# Fitting a nanobody to the helical surface of MntR

The site on the Eubacteriales transcriptional regulator MntR poses a problem of mixed chemistry. Nonpolar side chains lie along its helices among glutamines, glutamates and lysines, so a binder has to cover greasy patches without stranding polar groups away from water or a partner.

Target sequence: MKKLSPSLEDYLETIHILEQQGPVHVTDIANELGLSKPSVNRAVKTLAQDGLCDHEPYGTIRLTEEGSHIASEVLFRHVTIKGFLIQQLGISEKVAEEDACRMEHVVSAETMEKLIAYIKKSQDQ

Starting nanobody (VHH): QLQLVETGGGLVKPGGSLRLSCVVSGFSILRYWMAWVRQAPGKELEWVSDILVPGDLIYYADSVKGRFTISTDNAKNTLYLQMSSLKPEDTAVYYCARTYWPGTLEFAYWGQGTQVTVSS

Modelled complex:
């Protein structure tokens, strides 16, 4: 149902992480992602229209409960895939980060479930 | 340069409390699973707790549930372990680590550790 583009998922993840440190503004997001303020404004508007974030007083951007949930799932896929690539396949940190950033948006829930099960099985032995 | 520095260990009597700190530099604790693990004298490493902050995903080993609380100060990039109702079997060197997923004892980055001794 809520199948977001990879770039919108990156915005959600970024806003979610920044919120853990304090109030979030367009400039913070632009700096973190290396993007222009107009591009960030368009993405935030799209997320707001989808009910995933709100503009608060004084320009603060805040994820809704739904937006935070999706962001947490994206982050979870990222860290799990990166960990698999490094620990199970011996991929370097830099390459694993780059690959996980791309893979996290396209890997299905079934694949993630099987991947997690595989990782747990290999570590129990 | 990645660095994790644990502090806050010490000698405490059974039933007492301690708070361990882990100051992290070189990466954001908000982007990784962070963990506390411990090693008692002559024993293997034991997983204690881990956290993934942006989802409030927190897990504890059965042996410490209800007694230990993992938390962070995100602005200071610092991980904490609040320990209460301490028992002699909690005596160990405590390490903070960046891990790949919850419950694992395999990690690339960990600190020098801080000694916790629970004794009468």
């Amino acid at each position: 149902m809520k199948k977001l583009s990879p770039s919108l998922e990156d915005y959600l993840e970024t806003i979610h992480i920044l919120e853990q440190q304090g109030p979030v503004h367009v400039t913070d997001i632009a700096n973190e992602l290396g993007l222009s303020k107009p591009s960030v404004n368009r993405a935030v508007k799209t997320l707001a229209q989808d009910g995933l974030c709100d503009h608060e007083p004084y320009g603060t951007i805040r994820l809704t409960e739904e937006g935070s949930h999706i962001a947490s799932e994206v982050l979870f896929r990222h860290v799990t895939i990166k960990g698999f690539l490094i620990q199970q396949l011996g991929i370097s940190e830099k390459v694993a980060e780059e690959d996980a950033c791309r893979m996290e948006h396209v890997v299905s829930a079934e694949t993630m479930e099987k991947l997690i099960a595989y990782i747990k099985k290999s570590q129990d032995q | 340069q990645l660095q994790l520095v644990e502090t806050g260990g010490g000698l405490v009597k059974p039933g007492g409390s301690l708070r361990l700190s882990c100051v992290v530099s070189g990466f954001s604790i908000l982007r990784y699973w962070m963990a506390w693990v411990r090693q008692a004298p002559g024993k293997e490493l034991e997983w204690v707790s881990d956290i993934l902050v942006p989802g409030d995903l927190i897990y504890y080993a059965d042996s410490v549930k209800g007694r230990f609380t993992i938390s962070t100060d995100n602005a200071k990039n610092t991980l904490y372990l609040q320990m209460s109702s301490l028992k002699p079997e909690d005596t160990a060197v405590y390490y903070c680590a960046r891990t790949y997923w919850p419950g694992t004892l395999e990690f690339a980055y960990w600190g020098q550790g801080t000694q916790v001794t629970v004794s009468s």

Every structure and outcome here is computed, and none has been confirmed by experiment. Each round modifies the baseline, the best design so far. Numbering is sequential along each chain and follows no antibody scheme, and substitutions are always in the binder.

## Round 1: R98H/W101N

Mutant: R98H/W101N; predicted classification: roughly affinity-neutral. In CDR3, H98 gives up the arginine's salt bridge to target E93. W101 lies against target G83, Q87, I119 and Q123, whereas asparagine reaches only I119. Shifts elsewhere, including a new contact between binder L52 and target F76, may compensate. The starting design remains the baseline.

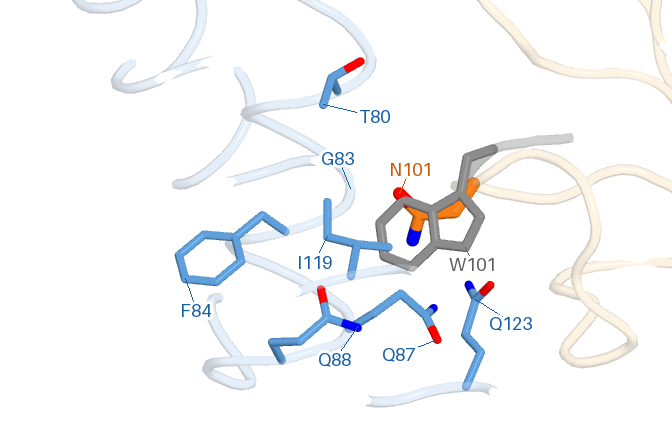
W101N near target G83, Q87, I119 and Q123, with the old side chain gray, the new one orange and target residues blue. Here and below, any dashes link polar atoms that lie close in one sampled model; the description keeps to bonds found in a majority of the models.

## Round 2: L52I/E106Q

With L52I/E106Q, predicted binding improves. In CDR2, leucine touches target L75, while isoleucine also reaches F76 and V79. In CDR3, Q106 keeps the glutamate's hydrogen bond to target Q87 without its charge. Broader nonpolar coverage may help, although the two effects cannot be separated. Both substitutions enter the baseline.

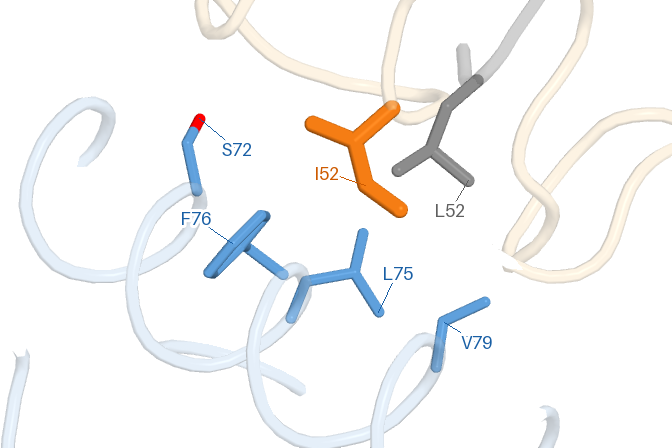
L52I beside target S72, L75, F76 and V79.

## Round 3: R31K/W101R

In the event of R31K/W101R, affinity for the target will probably decrease sharply. In the baseline, binder R31 rests on target I17, and binder W101 spans target G83, F84, Q87, Q88, I119 and Q123. The variant cannot be placed reliably on MntR, so its contacts offer no explanation. The pair is discarded.

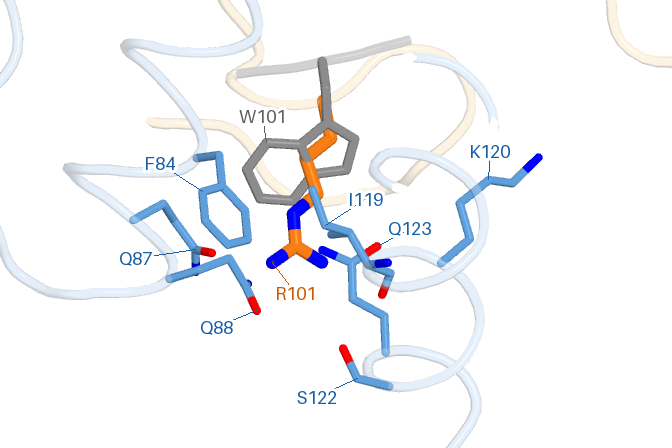
W101R laid onto the earlier design's pose, near target F84, Q87, Q88 and I119.

## Round 4: W33L/Q106Y

The W33L/Q106Y mutant is predicted to be strongly affinity-reducing. W33 in CDR1 meets target F76 and hydrogen-bonds to T80, but leucine only grazes V79. Binder Y106 trades a hydrogen bond to target Q87 for contact with Q123. Either lost hydrogen bond could contribute, as could the smaller surface of leucine. The baseline stands.

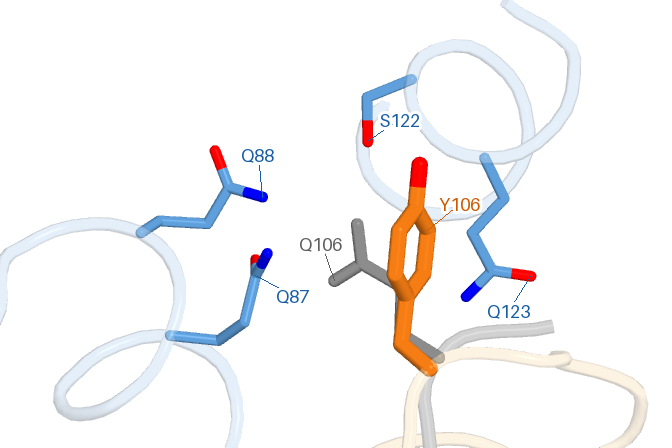
Q106Y near target Q87, Q88, S122 and Q123.

## Round 5: R31K

With R31K, modelled binding improves. Both side chains at this CDR1 position lie against target I17. Elsewhere, binder P102 gains contact with target Q123, and binder Q106 loses its hydrogen bond to target Q87. These shifts do not clearly explain the gain, but the result points to W101R as the likely liability in round 3. K31 is carried forward.

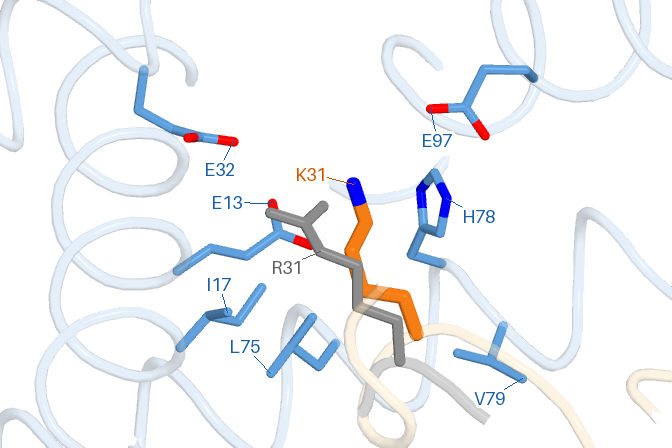
R31K among target E13, I17, E32 and E97.

## Round 6: I52K/T104V

Given I52K/T104V, affinity is expected to fall steeply. Binder K52 keeps the isoleucine's contact with target V79, adds F76 and hydrogen-bonds to T80. Position 104 in CDR3 skims target Q87 either way. Binder L57 and Y59 lose target F76 and I119, respectively. A charge beside nonpolar residues may be costly, though the valine could share responsibility. Neither is kept.

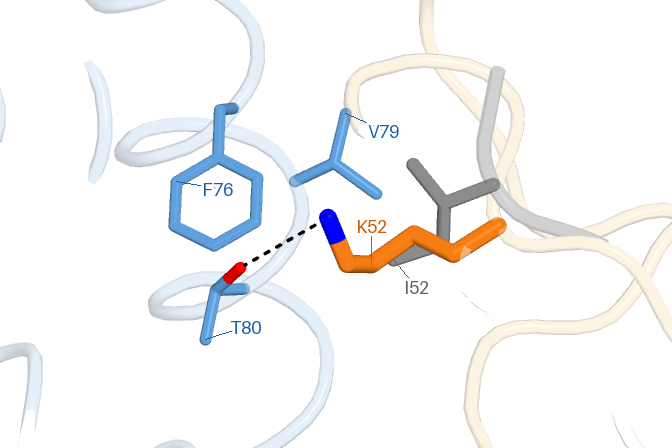
I52K beside target F76, V79 and T80.

## Round 7: W101Y

Mutant: W101Y; predicted classification: strongly affinity-reducing. Tyrosine retains most of the tryptophan's neighbours and adds hydrogen bonds to target Q88 and S122. However, it misses target Y118, and binder W33 and Y59 both lose target I119. The new polar contacts apparently cannot replace the fit of the larger indole ring. W101 stays.

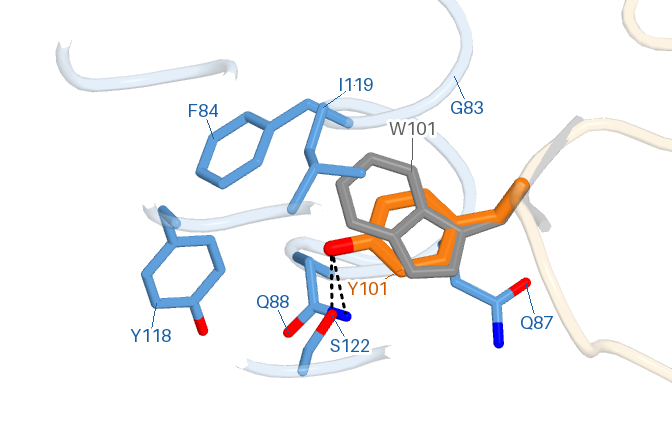
W101Y among target F84, Q88, Y118, I119 and S122.

## Round 8: Y100H/W101V

With Y100H/W101V, computed binding weakens greatly. In CDR3, H100 still touches target I86 but lacks the tyrosine's hydrogen bond to E93. Binder V101 falls short of target F84, Q88 and Y118, although it picks up Q123. Both replacements are smaller, and lost reach at either could account for the drop. The baseline is unchanged.

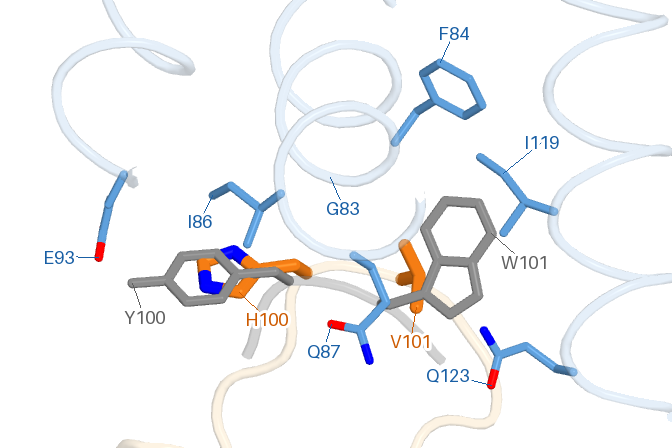
Y100H/W101V near target F84, I86, E93 and I119.

## Round 9: T104S/F107R

In the event of T104S/F107R, predicted affinity stays about where it is. In CDR3, S104 hydrogen-bonds to target Q87, which threonine only brushes. Binder F107 has no stable target partner, while arginine reaches target I86 and bonds to the backbone of I91. These bonds may merely repay the cost of shedding water. Neither substitution is adopted.

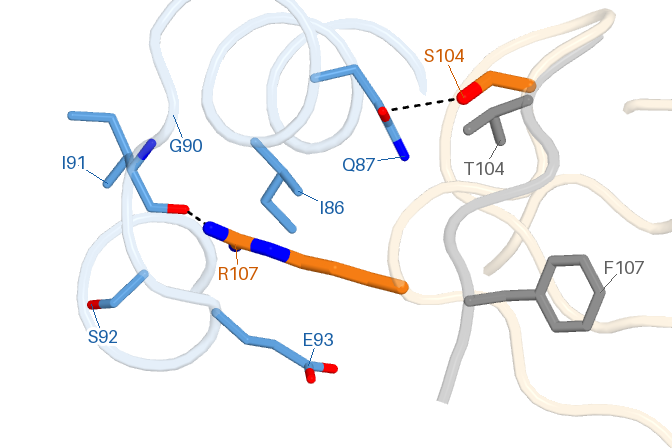
T104S/F107R near target I86, Q87, I91 and E93.

## Round 10: K31I/Y100M

The K31I/Y100M mutant is computed to be strongly affinity-reducing. Binder I31 keeps target I17 and adds L75. Binder M100 lies along target K82, G83, I86 and Q87, but has no hydroxyl to offer E93. That bond also disappears in round 8, which suggests it matters, although neither round isolates it. Both substitutions are dropped.

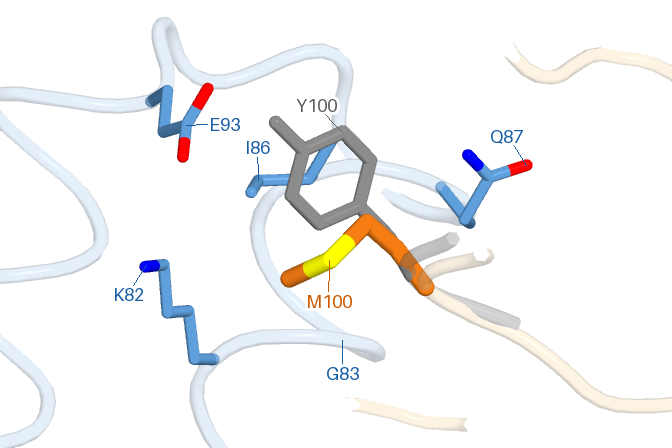
Y100M beside target K82, G83, I86, Q87 and E93.

## Round 11: Y32F/W101Y

With Y32F/W101Y, predicted binding weakens severely. Position 32 in CDR1 stays at the fringe of target V79, K82 and E93, with or without its hydroxyl. Binder Y101 again bonds to target Q88 and S122 while losing Y118. Judging from round 7, W101Y alone could explain the decline. The baseline holds.

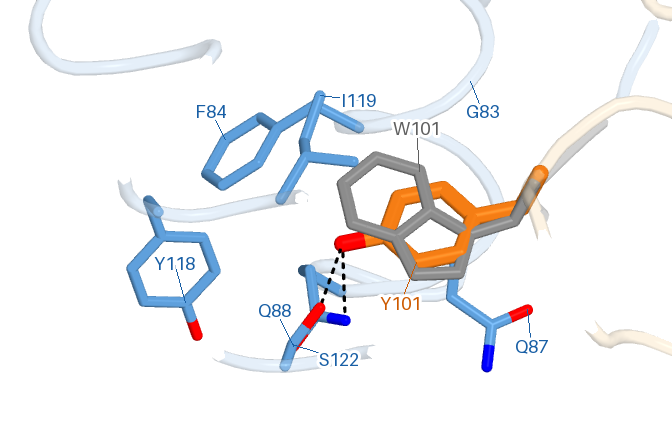
W101Y with target G83, F84, Q88, Y118 and S122.

## Round 12: I52N/P102R

Following I52N/P102R, affinity for the target is expected to increase. Binder N52 exchanges target V79 for F76 and hydrogen-bonds to T80, as lysine does in round 6, but without a charge. In CDR3, P102 rests on target I119 and Q123, whereas arginine bonds to the backbone of I119, K120 and S122. Exposed carbonyls at a helix end generally suit arginine. Either substitution may drive the gain, and both join the baseline.

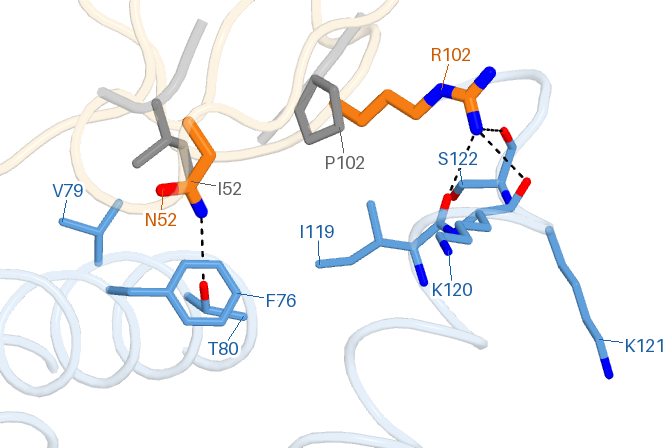
I52N/P102R with target F76, T80, I119, K120 and S122.

## Round 13: S28G/G103M

Mutant: S28G/G103M; predicted classification: strongly affinity-reducing. In CDR1, G28 loses the serine's faint contact with target I17. In CDR3, M103 reaches target Q123, where glycine has no lasting contact. The contacts do not explain so large a loss, though exchanging glycines can alter loop flexibility. The pair is set aside.

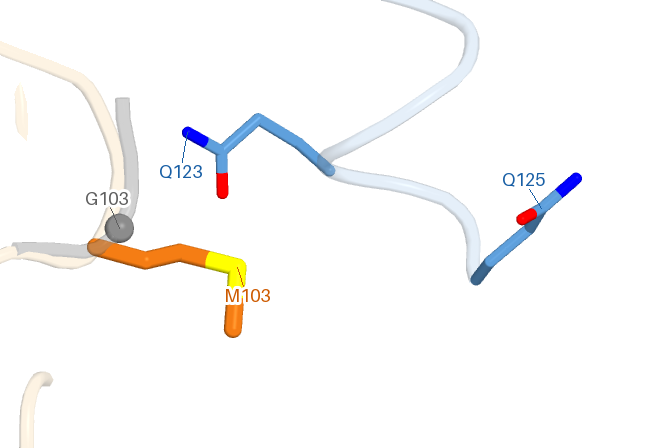
G103M near target Q123 and Q125.

## Round 14: Y59R/R102K

With Y59R/R102K, modelled binding weakens. Y59 in CDR2 sits against target I119, which its replacement hardly reaches. Binder K102 touches target I119 and bonds to S122, but loses the backbone bonds to I119 and K120. Lysine's amine probably cannot span the helix end as arginine does, and the missing ring at 59 may also count. Neither is retained.

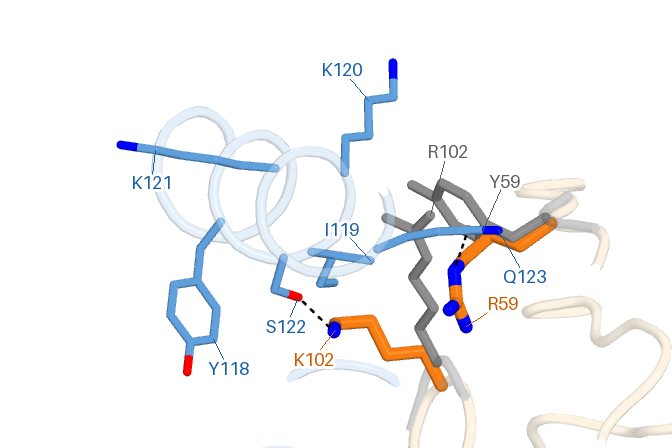
Y59R/R102K near target I119, K120, S122 and Q123.

## Round 15: G103R

In the event of G103R, affinity is expected to stay roughly put. Arginine adds a contact with target Q123 that glycine lacks, while binder R98 loses its salt bridge to target E93. Gains and losses may cancel. Since a long side chain is tolerated here, bulk alone seems unlikely to explain round 13. The baseline keeps G103.

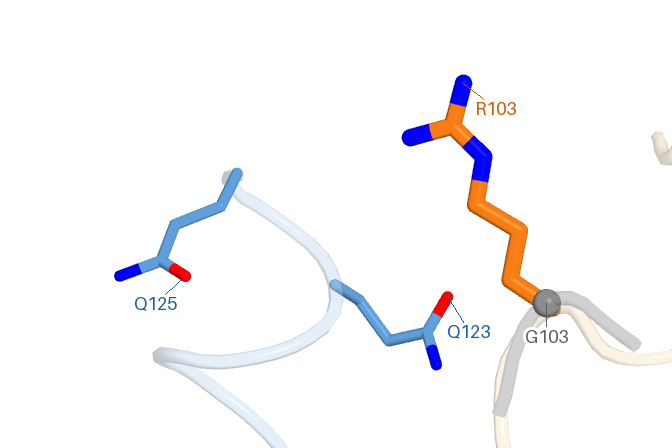
G103R beside target Q123 and Q125.

## Round 16: W101N

The W101N mutant is predicted to be affinity-reducing. Asparagine hydrogen-bonds to target Q88 and the G83 backbone, but gives up F84, Y118 and I119. Polar bonds again seem a poor trade for broad packing. Size is not the whole story, however: tyrosine costs more against its own baseline, and R98H/W101N is about neutral in the starting design. W101 remains.

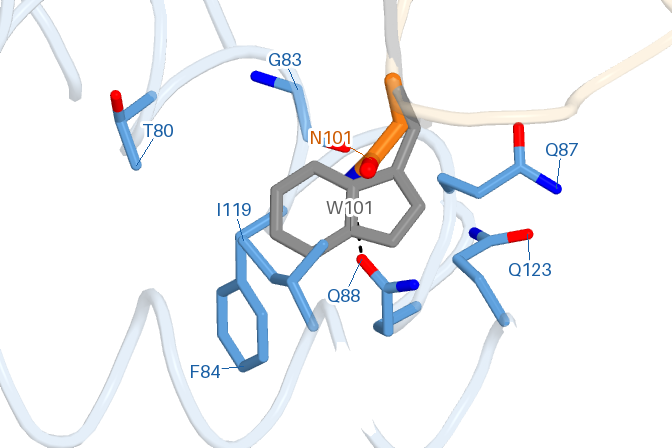
W101N among target G83, F84, Q87, Q88 and I119.

## Round 17: N52T

With N52T, computed binding weakens. Threonine touches target V79 but loses the asparagine's contact with F76 and hydrogen bond to T80. Binder R102 also stops packing against target I119. The shorter, branched side chain probably cannot place its polar group as the amide does. N52 is kept.

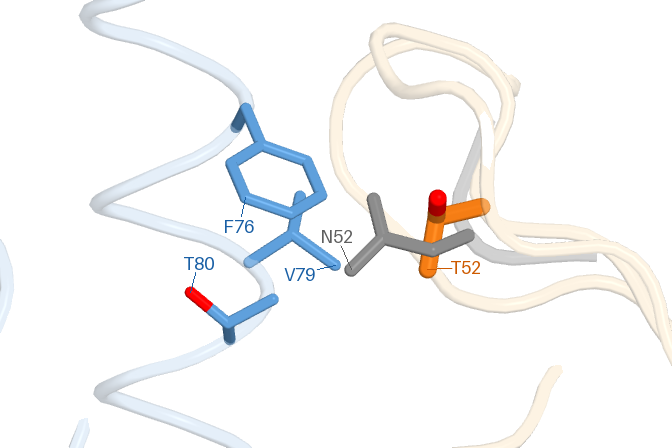
N52T beside target F76, V79 and T80.

## The resulting design

The best design is the round 12 baseline, which carries R31K/L52N/P102R/E106Q relative to the start. It is predicted to bind far better than the starting nanobody, and its interface is modelled with confidence.

Final sequence: QLQLVETGGGLVKPGGSLRLSCVVSGFSILKYWMAWVRQAPGKELEWVSDINVPGDLIYYADSVKGRFTISTDNAKNTLYLQMSSLKPEDTAVYYCARTYWRGTLQFAYWGQGTQVTVSS

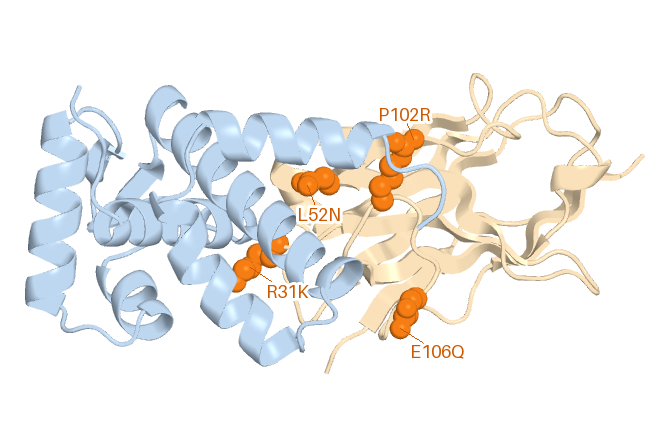
The final complex, with MntR pale blue, the nanobody pale orange and the side chains that differ from the start as orange spheres.

## What MntR wants from a binder

The predictions favor a CDR3 built around tryptophan at 101, whose broad ring covers target G83, F84, Q87, Q88, Y118 and I119. On one side, binder Y100 offers a hydroxyl to target E93, which also pairs with binder R98. On the other, arginine at 102 donates hydrogen bonds to the target backbone at the helix end. Support for Y100 and R102 comes only from paired substitutions.

In CDR2, the predictions favor a neutral amide at 52 that reaches target F76 and T80, with binder P54 and L57 covering the neighbouring nonpolar patch. In CDR1, lysine is preferred to arginine at 31, where it ends up touching target I17 and forming a salt bridge with E97. The aromatic rings of binder W33 and Y59 appear worth keeping against target I119.

The predictions disfavor replacing W101 in the improved interface or shortening N52 to threonine and, less certainly, placing a positive charge at 52. Extra hydrogen bonds alone do not reliably raise predicted affinity, especially when they come at the expense of packing around target Y118 and I119.